User: Which surface of the target does this minibinder cover? The target is acylphosphatase from Ureibacillus.

Target sequence: MAKRVRILCNGYLNNEISLRFFIKQKAQTLGLKGYCRINENNLLEIEVEGKEISIDEFVRFVQKGTRDEKASNLFSIEMFDHFKGYEKMEIDIV

Starting binder, 83 residues: HSPLEKKTNKAVEKEAKVAELKAKKIEKSGLSSKIKIRLLKKIFRKLDELYDIVDDQEEPDERLKDEITYYFGKAAQQVKDLQ

The two are predicted to dock like this:
């Protein structure tokens, strides 16, 4: 079964371009397509679509990679049944 | 691997090594942290582009993808050290 997920992550992730690259690599390895960018609210916004099993593994990966010892990385995780039809996984490198 | 993919991969590997050498020169330079970070962002864009070229192939060369990832990680560490 295929799903689309949107993840919003709090501030501590905004300062490291390498995390976005590794998120992209993980999505690509799992066959997921979408984007990873800093949104207008200065939050890390990640959206991917693909097989539900791959989405579950991806969410766990992102949750592990965003933990910080001193601050809650307040996740918003939103699941959708409707696909946008992404052709590839892209990241925002300014 | 097709002959076209092999030719592409040789060019990609050459460009990745050039990007790594540039990152090393940036690290050793007397440039300000602000300028170093701007230059390293160009390196990131190049390495990301090269990674996608290999990853989009019918038979991606995993060793080459790992090499590009390694260079990306080293450049990212430079940025972290400058901030």
């Amino acid at each position: 079964m295929a799903k689309r997920v949107r993840i919003l992550c709090n501030g501590y992730l905004n300062n490291e371009i390498s995390l976005r690259f590794f998120i992209k690599q993980k999505a690509q390895t799992l066959g997921l397509k979408g984007y990873c960018r800093i949104n207008e609210n200065n939050l890390l916004e990640i959206e991917v679509e693909g097989k539900e099993i791959s989405i579950d593994e991806f969410v766990r990966f992102v949750q592990k990679g965003t933990r910080d010892e001193k601050a809650s990385n307040l996740f918003s995780i939103e699941m959708f049944d409707h696909f946008k039809g992404y052709e590839k996984m892209e990241i925002d490198i300014v | 691997h097709s002959p076209l993919e092999k030719k592409t991969n040789k060019a990609v590997e050459k460009e990745a090594k050039v990007a790594e050498l540039k990152a090393k020169k940036i690290e050793k330079s007397g440039l300000s942290s602000k300028i170093k970070i701007r230059l390293l962002k160009k390196i990131f864009r190049k390495l990301d582009e090269l990674y996608d070229i290999v990853d989009d192939q019918e038979e991606p060369d995993e060793r080459l993808k790992d090499e590009i990832t390694y260079y990306f990680g080293k450049a990212a560490q430079q940025v972290k050290d400058l901030q």

Model: The binder's second and third helices cover a target helix bearing Ile17, Ser18, Phe21, Lys24, Gln25 and Gln28, along with Ile93 and Val94 in the target's tail. All structures and binding effects here are computed estimates that only experiments could confirm.

User: Binder Phe72, on the third helix, rests against target Ser18 and Phe21. What happens to binding in the F72W variant?

Model: It is predicted to stay about the same, so the start remains the incumbent, the best design so far. Tryptophan reaches target Ile17, Phe21, Ile91 and Ile93, while binder Asp48 loses touch with Ile93. The gains and losses may cancel.

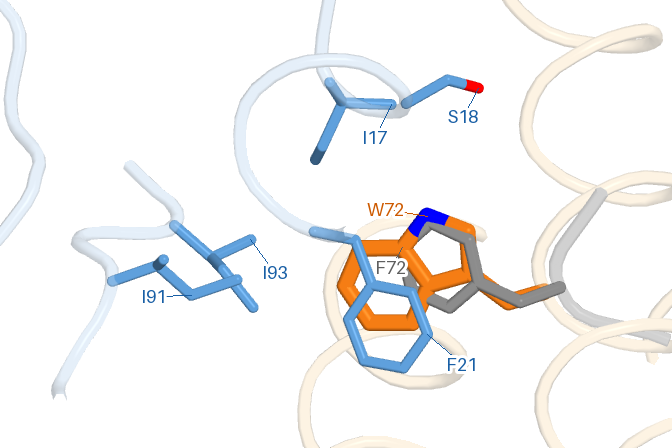
F72W with target Ile17, Ser18, Phe21, Ile91 and Ile93, showing the old side chain in gray, the new one in orange and target residues in blue. Only one of the repeated predictions is pictured each time, with dashes for its possible hydrogen bonds; a bond that most other predictions lack is treated as absent in the text.

User: Consider H1Q, at a binder loop residue with no stable target contact. Does it raise, lower or preserve binding?

Model: It roughly preserves predicted binding and is not kept. Glutamine makes no lasting contact either.

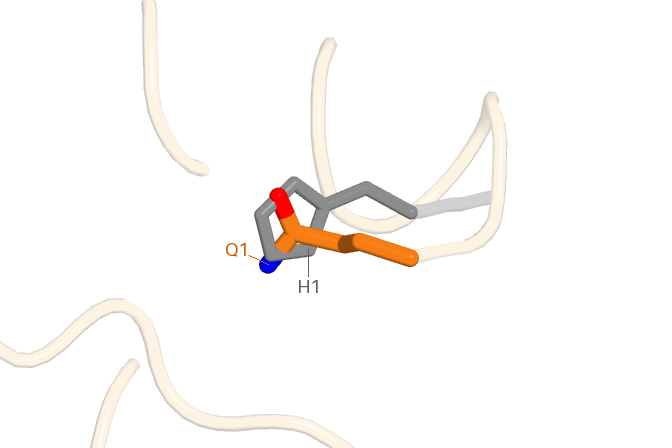
H1Q, with no target residue near enough to draw.

User: Before I put F72H on the order sheet, does replacing the ring that meets target Ser18 and Phe21 hurt binding?

Model: Yes, predicted binding suffers, and the binder cannot be placed reliably. Histidine is smaller and more polar than phenylalanine, so it probably makes a poorer neighbour for Phe21.

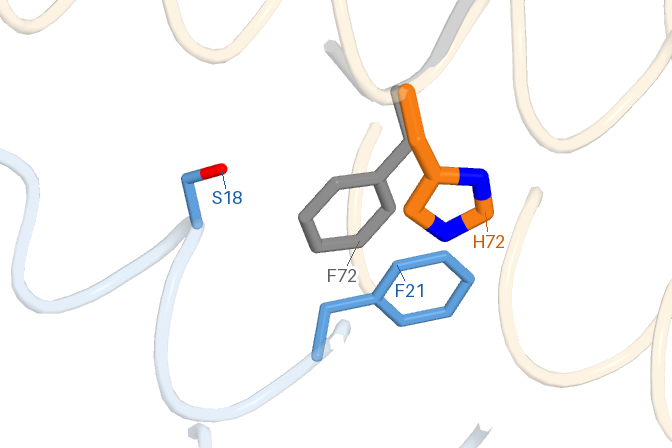
F72H with target Ser18 and Phe21.

User: Binder Asp52, on the second helix, forms a salt bridge with target Lys24 and a hydrogen bond with Gln28. Is the D52S variant a weaker or stronger partner?

Model: Weaker, the predictions suggest, with no clear binding position. Serine can form hydrogen bonds, but it lacks the negative charge that pairs with Lys24, which may explain the drop.

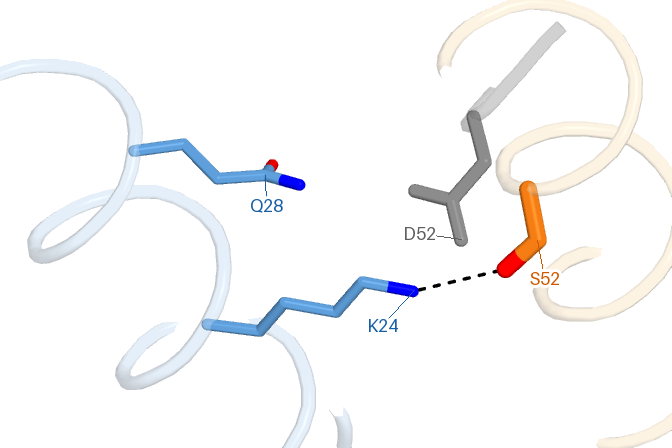
D52S with target Lys24 and Gln28.

User: Binder Asp48, a helical turn earlier, also pairs with target Lys24 and touches Ile93. Does D48H push affinity up or down?

Model: Down, as modelled. The complex is too uncertain to read new contacts from, but a mostly neutral ring would presumably give up the salt bridge.

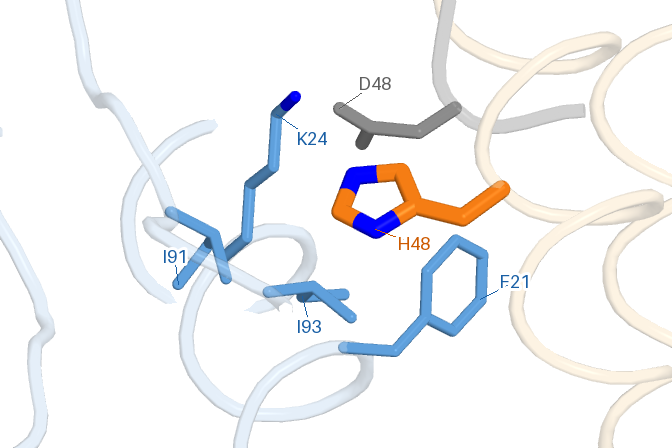
D48H with target Phe21, Lys24, Ile91 and Ile93.

User: D52L replaces the aspartate that links to target Lys24 and Gln28. Where does this variant land relative to the incumbent?

Model: Below it in the predictions, without a dependable placement. Leucine can make neither polar interaction, a likely cause. The starting design stays.

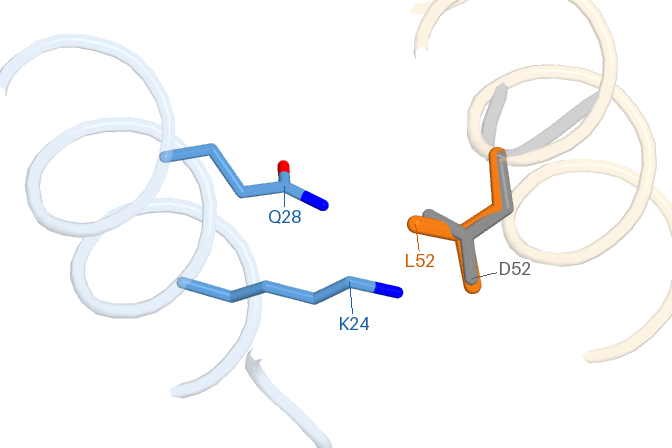
D52L laid onto the earlier design's pose, with target Lys24 and Gln28.

User: Binder Asp56, on the second helix, has no consistent target contact. What happens to binding in the D56A variant?

Model: It is expected to go up, and this variant becomes the incumbent. Alanine does not engage the target either, though binder Phe72 trades its contact with target Ser18 for Ile17. Alanine favors helices more than aspartate does and might steady this one, but the contacts alone do not establish the cause.

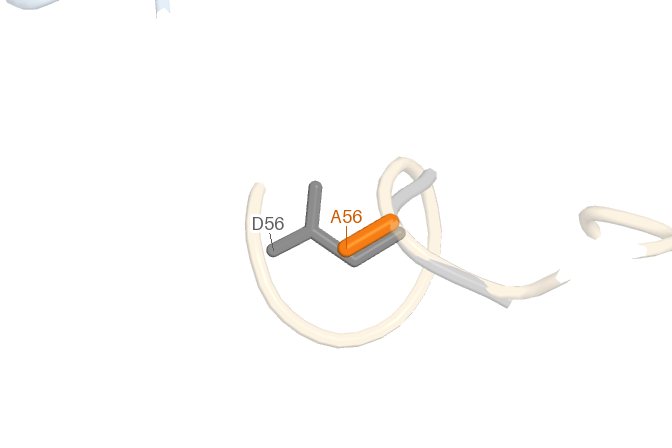
D56A, with no target residue near enough to draw.

User: Consider D52E, made on top of D56A, at the aspartate that holds target Lys24 and Gln28. Does it raise, lower or preserve binding?

Model: It sharply lowers predicted binding, and no reliable arrangement emerges. Glutamate keeps the charge but is one carbon longer, suggesting that the reach of the acid matters too.

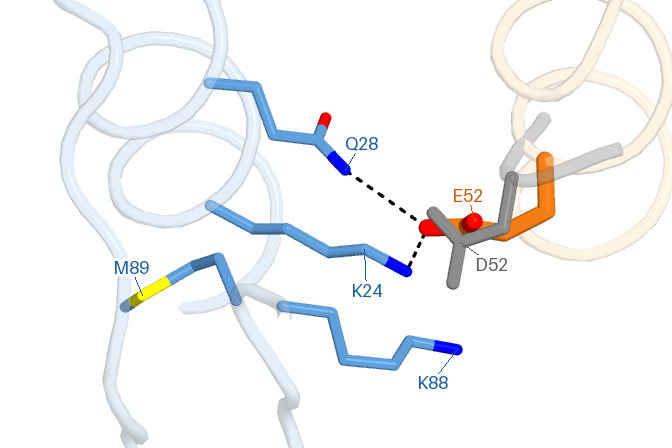
D52E with target Lys24, Gln28, Lys88 and Met89.

User: In the incumbent, Asp48 pairs with target Lys24 and lies against Ile91 and Ile93. Before I order D48Y, does it hurt binding?

Model: Yes, computed binding suffers badly, and the binder's position becomes uncertain. Tyrosine removes the charge and may also crowd the site.

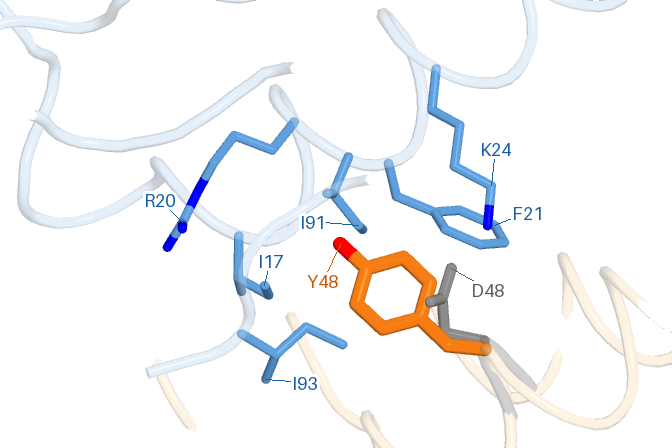
D48Y laid onto the earlier design's pose, with target Ile17, Arg20, Phe21, Lys24, Ile91 and Ile93.

User: Binder His1 still has no stable target contact. With D56A present, is the H1Q variant a weaker or stronger partner?

Model: Stronger, by prediction, making D56A+H1Q the incumbent. Gln1 has no steady hold on the target, so the contacts explain neither the gain nor why the same change is neutral in the starting design.

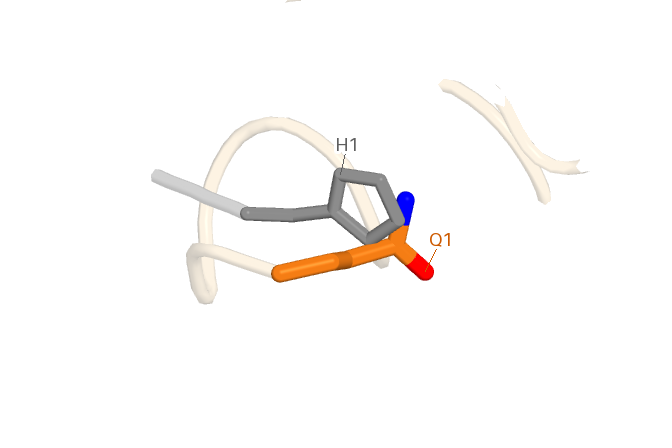
H1Q, again with no target residue close enough to show.

User: Binder Asp48 keeps its salt bridge to target Lys24 and its contacts with Ile91 and Ile93. Does D48S push affinity up or down?

Model: Far down, as computed, with no trustworthy placement. Serine is small, so crowding cannot explain every loss here. The missing negative charge is what it shares with histidine and tyrosine.

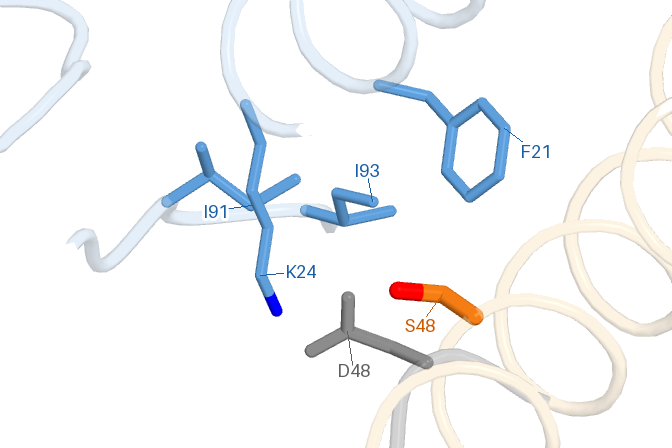
D48S with target Phe21, Lys24, Ile91 and Ile93.

User: Where does D48Y land relative to this newer incumbent, replacing the same aspartate beside target Lys24, Ile91 and Ile93?

Model: Far below it in predicted binding. The complex is again poorly defined, consistent with a need for the salt bridge in either background.

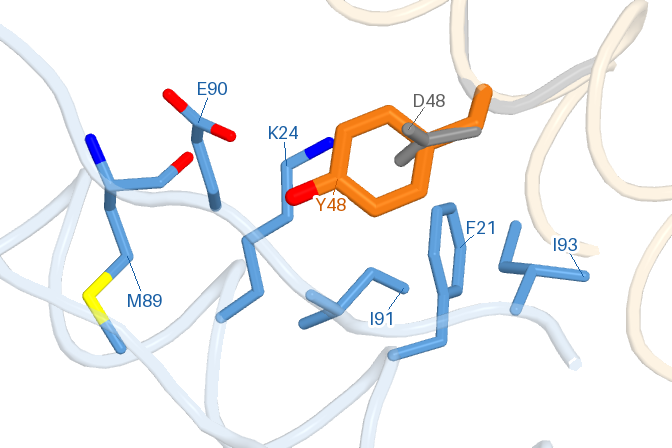
D48Y laid onto the earlier design's pose, with target Phe21, Lys24, Met89, Glu90, Ile91 and Ile93.

User: Binder Lys41, on the second helix, lies along target Val94 and hydrogen bonds to its backbone. What happens to binding in the K41A variant?

Model: It is predicted to go down. Alanine only grazes target Ile93 and Val94, and binder Arg45 loses its hydrogen bond to the Ile93 backbone. Lysine's length and amino group probably help secure the target's tail, and it stays.

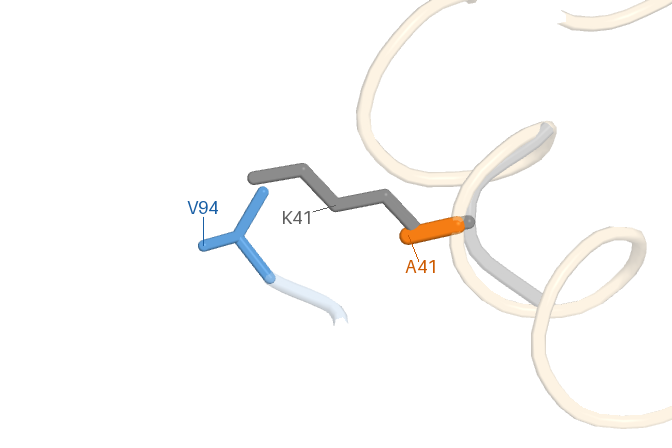
K41A with target Val94.

User: Consider F72Y, where the binder's phenylalanine now sits against target Ile17 and Phe21. Does it raise, lower or preserve binding?

Model: It greatly lowers modelled binding. Tyrosine keeps both contacts and binder Val79 gains one with Ile17, but binder Arg45 loses its bond to the target Ile93 backbone. A hydroxyl may be costly in this oily patch, though the contacts hardly account for so large a drop.

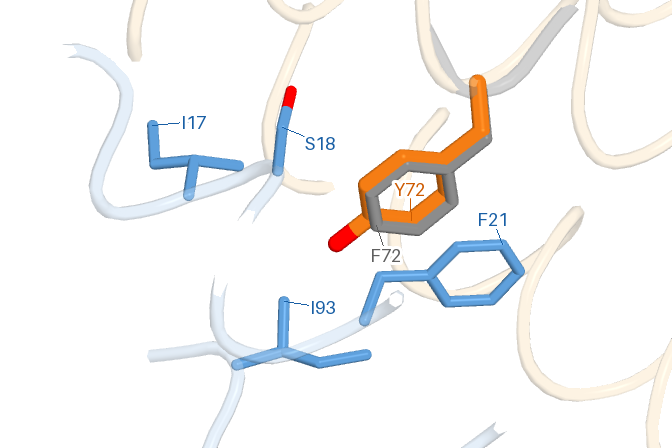
F72Y with target Ile17, Ser18, Phe21 and Ile93.

User: Binder Phe44, on the second helix, presses against target Ile17 and Ile93. Before F44L goes on the order sheet, does it hurt binding?

Model: No, it is predicted to help a great deal, and D56A+H1Q+F44L becomes the incumbent. Leucine keeps both contacts, while binder Lys41 and Phe72 now also reach Ile93. A smaller hydrophobic side chain may let the target's tail settle closer.

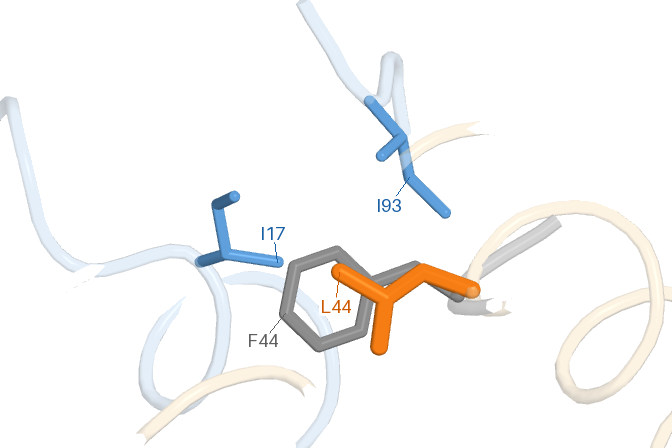
F44L with target Ile17 and Ile93.

User: With Leu44 in place, binder Phe72 touches target Ile17, Phe21 and Ile93. Is the F72Y variant a weaker or stronger partner here?

Model: Much weaker, according to the predictions. Tyrosine retains Phe21 and Ile93 but loses Ile17. A large drop in both backgrounds supports the idea that the hydroxyl suits this patch poorly. Bulk alone is a less likely cause, since the starting design tolerates tryptophan.

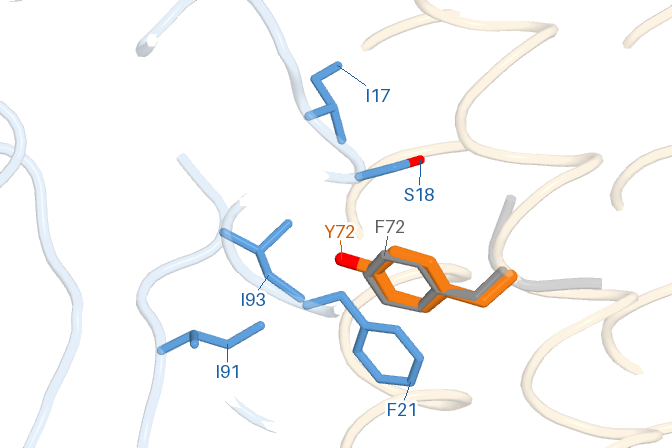
F72Y with target Ile17, Ser18, Phe21, Ile91 and Ile93.

User: Binder Asp52 still links to target Lys24 and Gln28. In your view, does D52I push affinity up or down?

Model: Steeply down, as modelled, so the incumbent stands. No convincing bound arrangement appears. Like leucine, isoleucine offers neither a charge nor a side-chain hydrogen bond, which probably explains the loss.

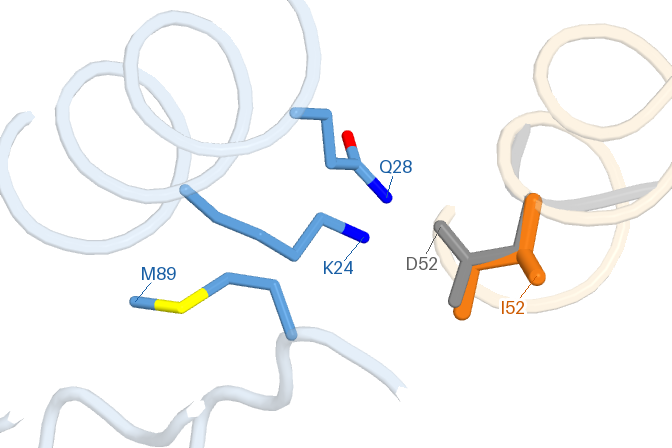
D52I laid onto the earlier design's pose, with target Lys24, Gln28 and Met89.

User: Which design is best overall?

Model: H1Q+F44L+D56A, which is predicted to bind far better than the start and has a confidently modelled interface.

Its sequence: QSPLEKKTNKAVEKEAKVAELKAKKIEKSGLSSKIKIRLLKKILRKLDELYDIVDAQEEPDERLKDEITYYFGKAAQQVKDLQ

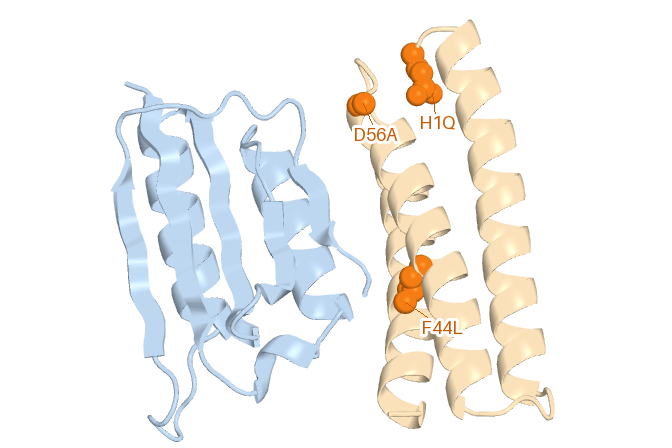
The whole final complex, with the target in pale blue, the binder in pale orange and the side chains that differ from the start as orange spheres.

User: What does this target want from a binder?

Model: The predictions favor aspartate at binder positions 48 and 52, both paired with target Lys24, with Asp52 also bonding to Gln28. Against the hydrophobic patch of target Ile17, Phe21 and Ile93, they favor leucine over phenylalanine at binder position 44 and phenylalanine at 72, where tryptophan is comparable in the starting design. Binder Lys41 and Arg45 hold the backbone of the target's tail with long hydrogen-bond donors.

The modelled interface also places binder Tyr51 and Thr69 against target Phe21 and Gln25, binder Asp55 against target Gln28, and binder Lys80 in a salt bridge with target Glu16, although no variant tests these positions or Arg45. Off the interface, binder Ala56 is favored, as is Gln1 alongside it, for unclear reasons.

The predictions argue against removing either aspartate's charge, lengthening Asp52 to glutamate, trimming Lys41 to alanine, or putting histidine or tyrosine at binder position 72.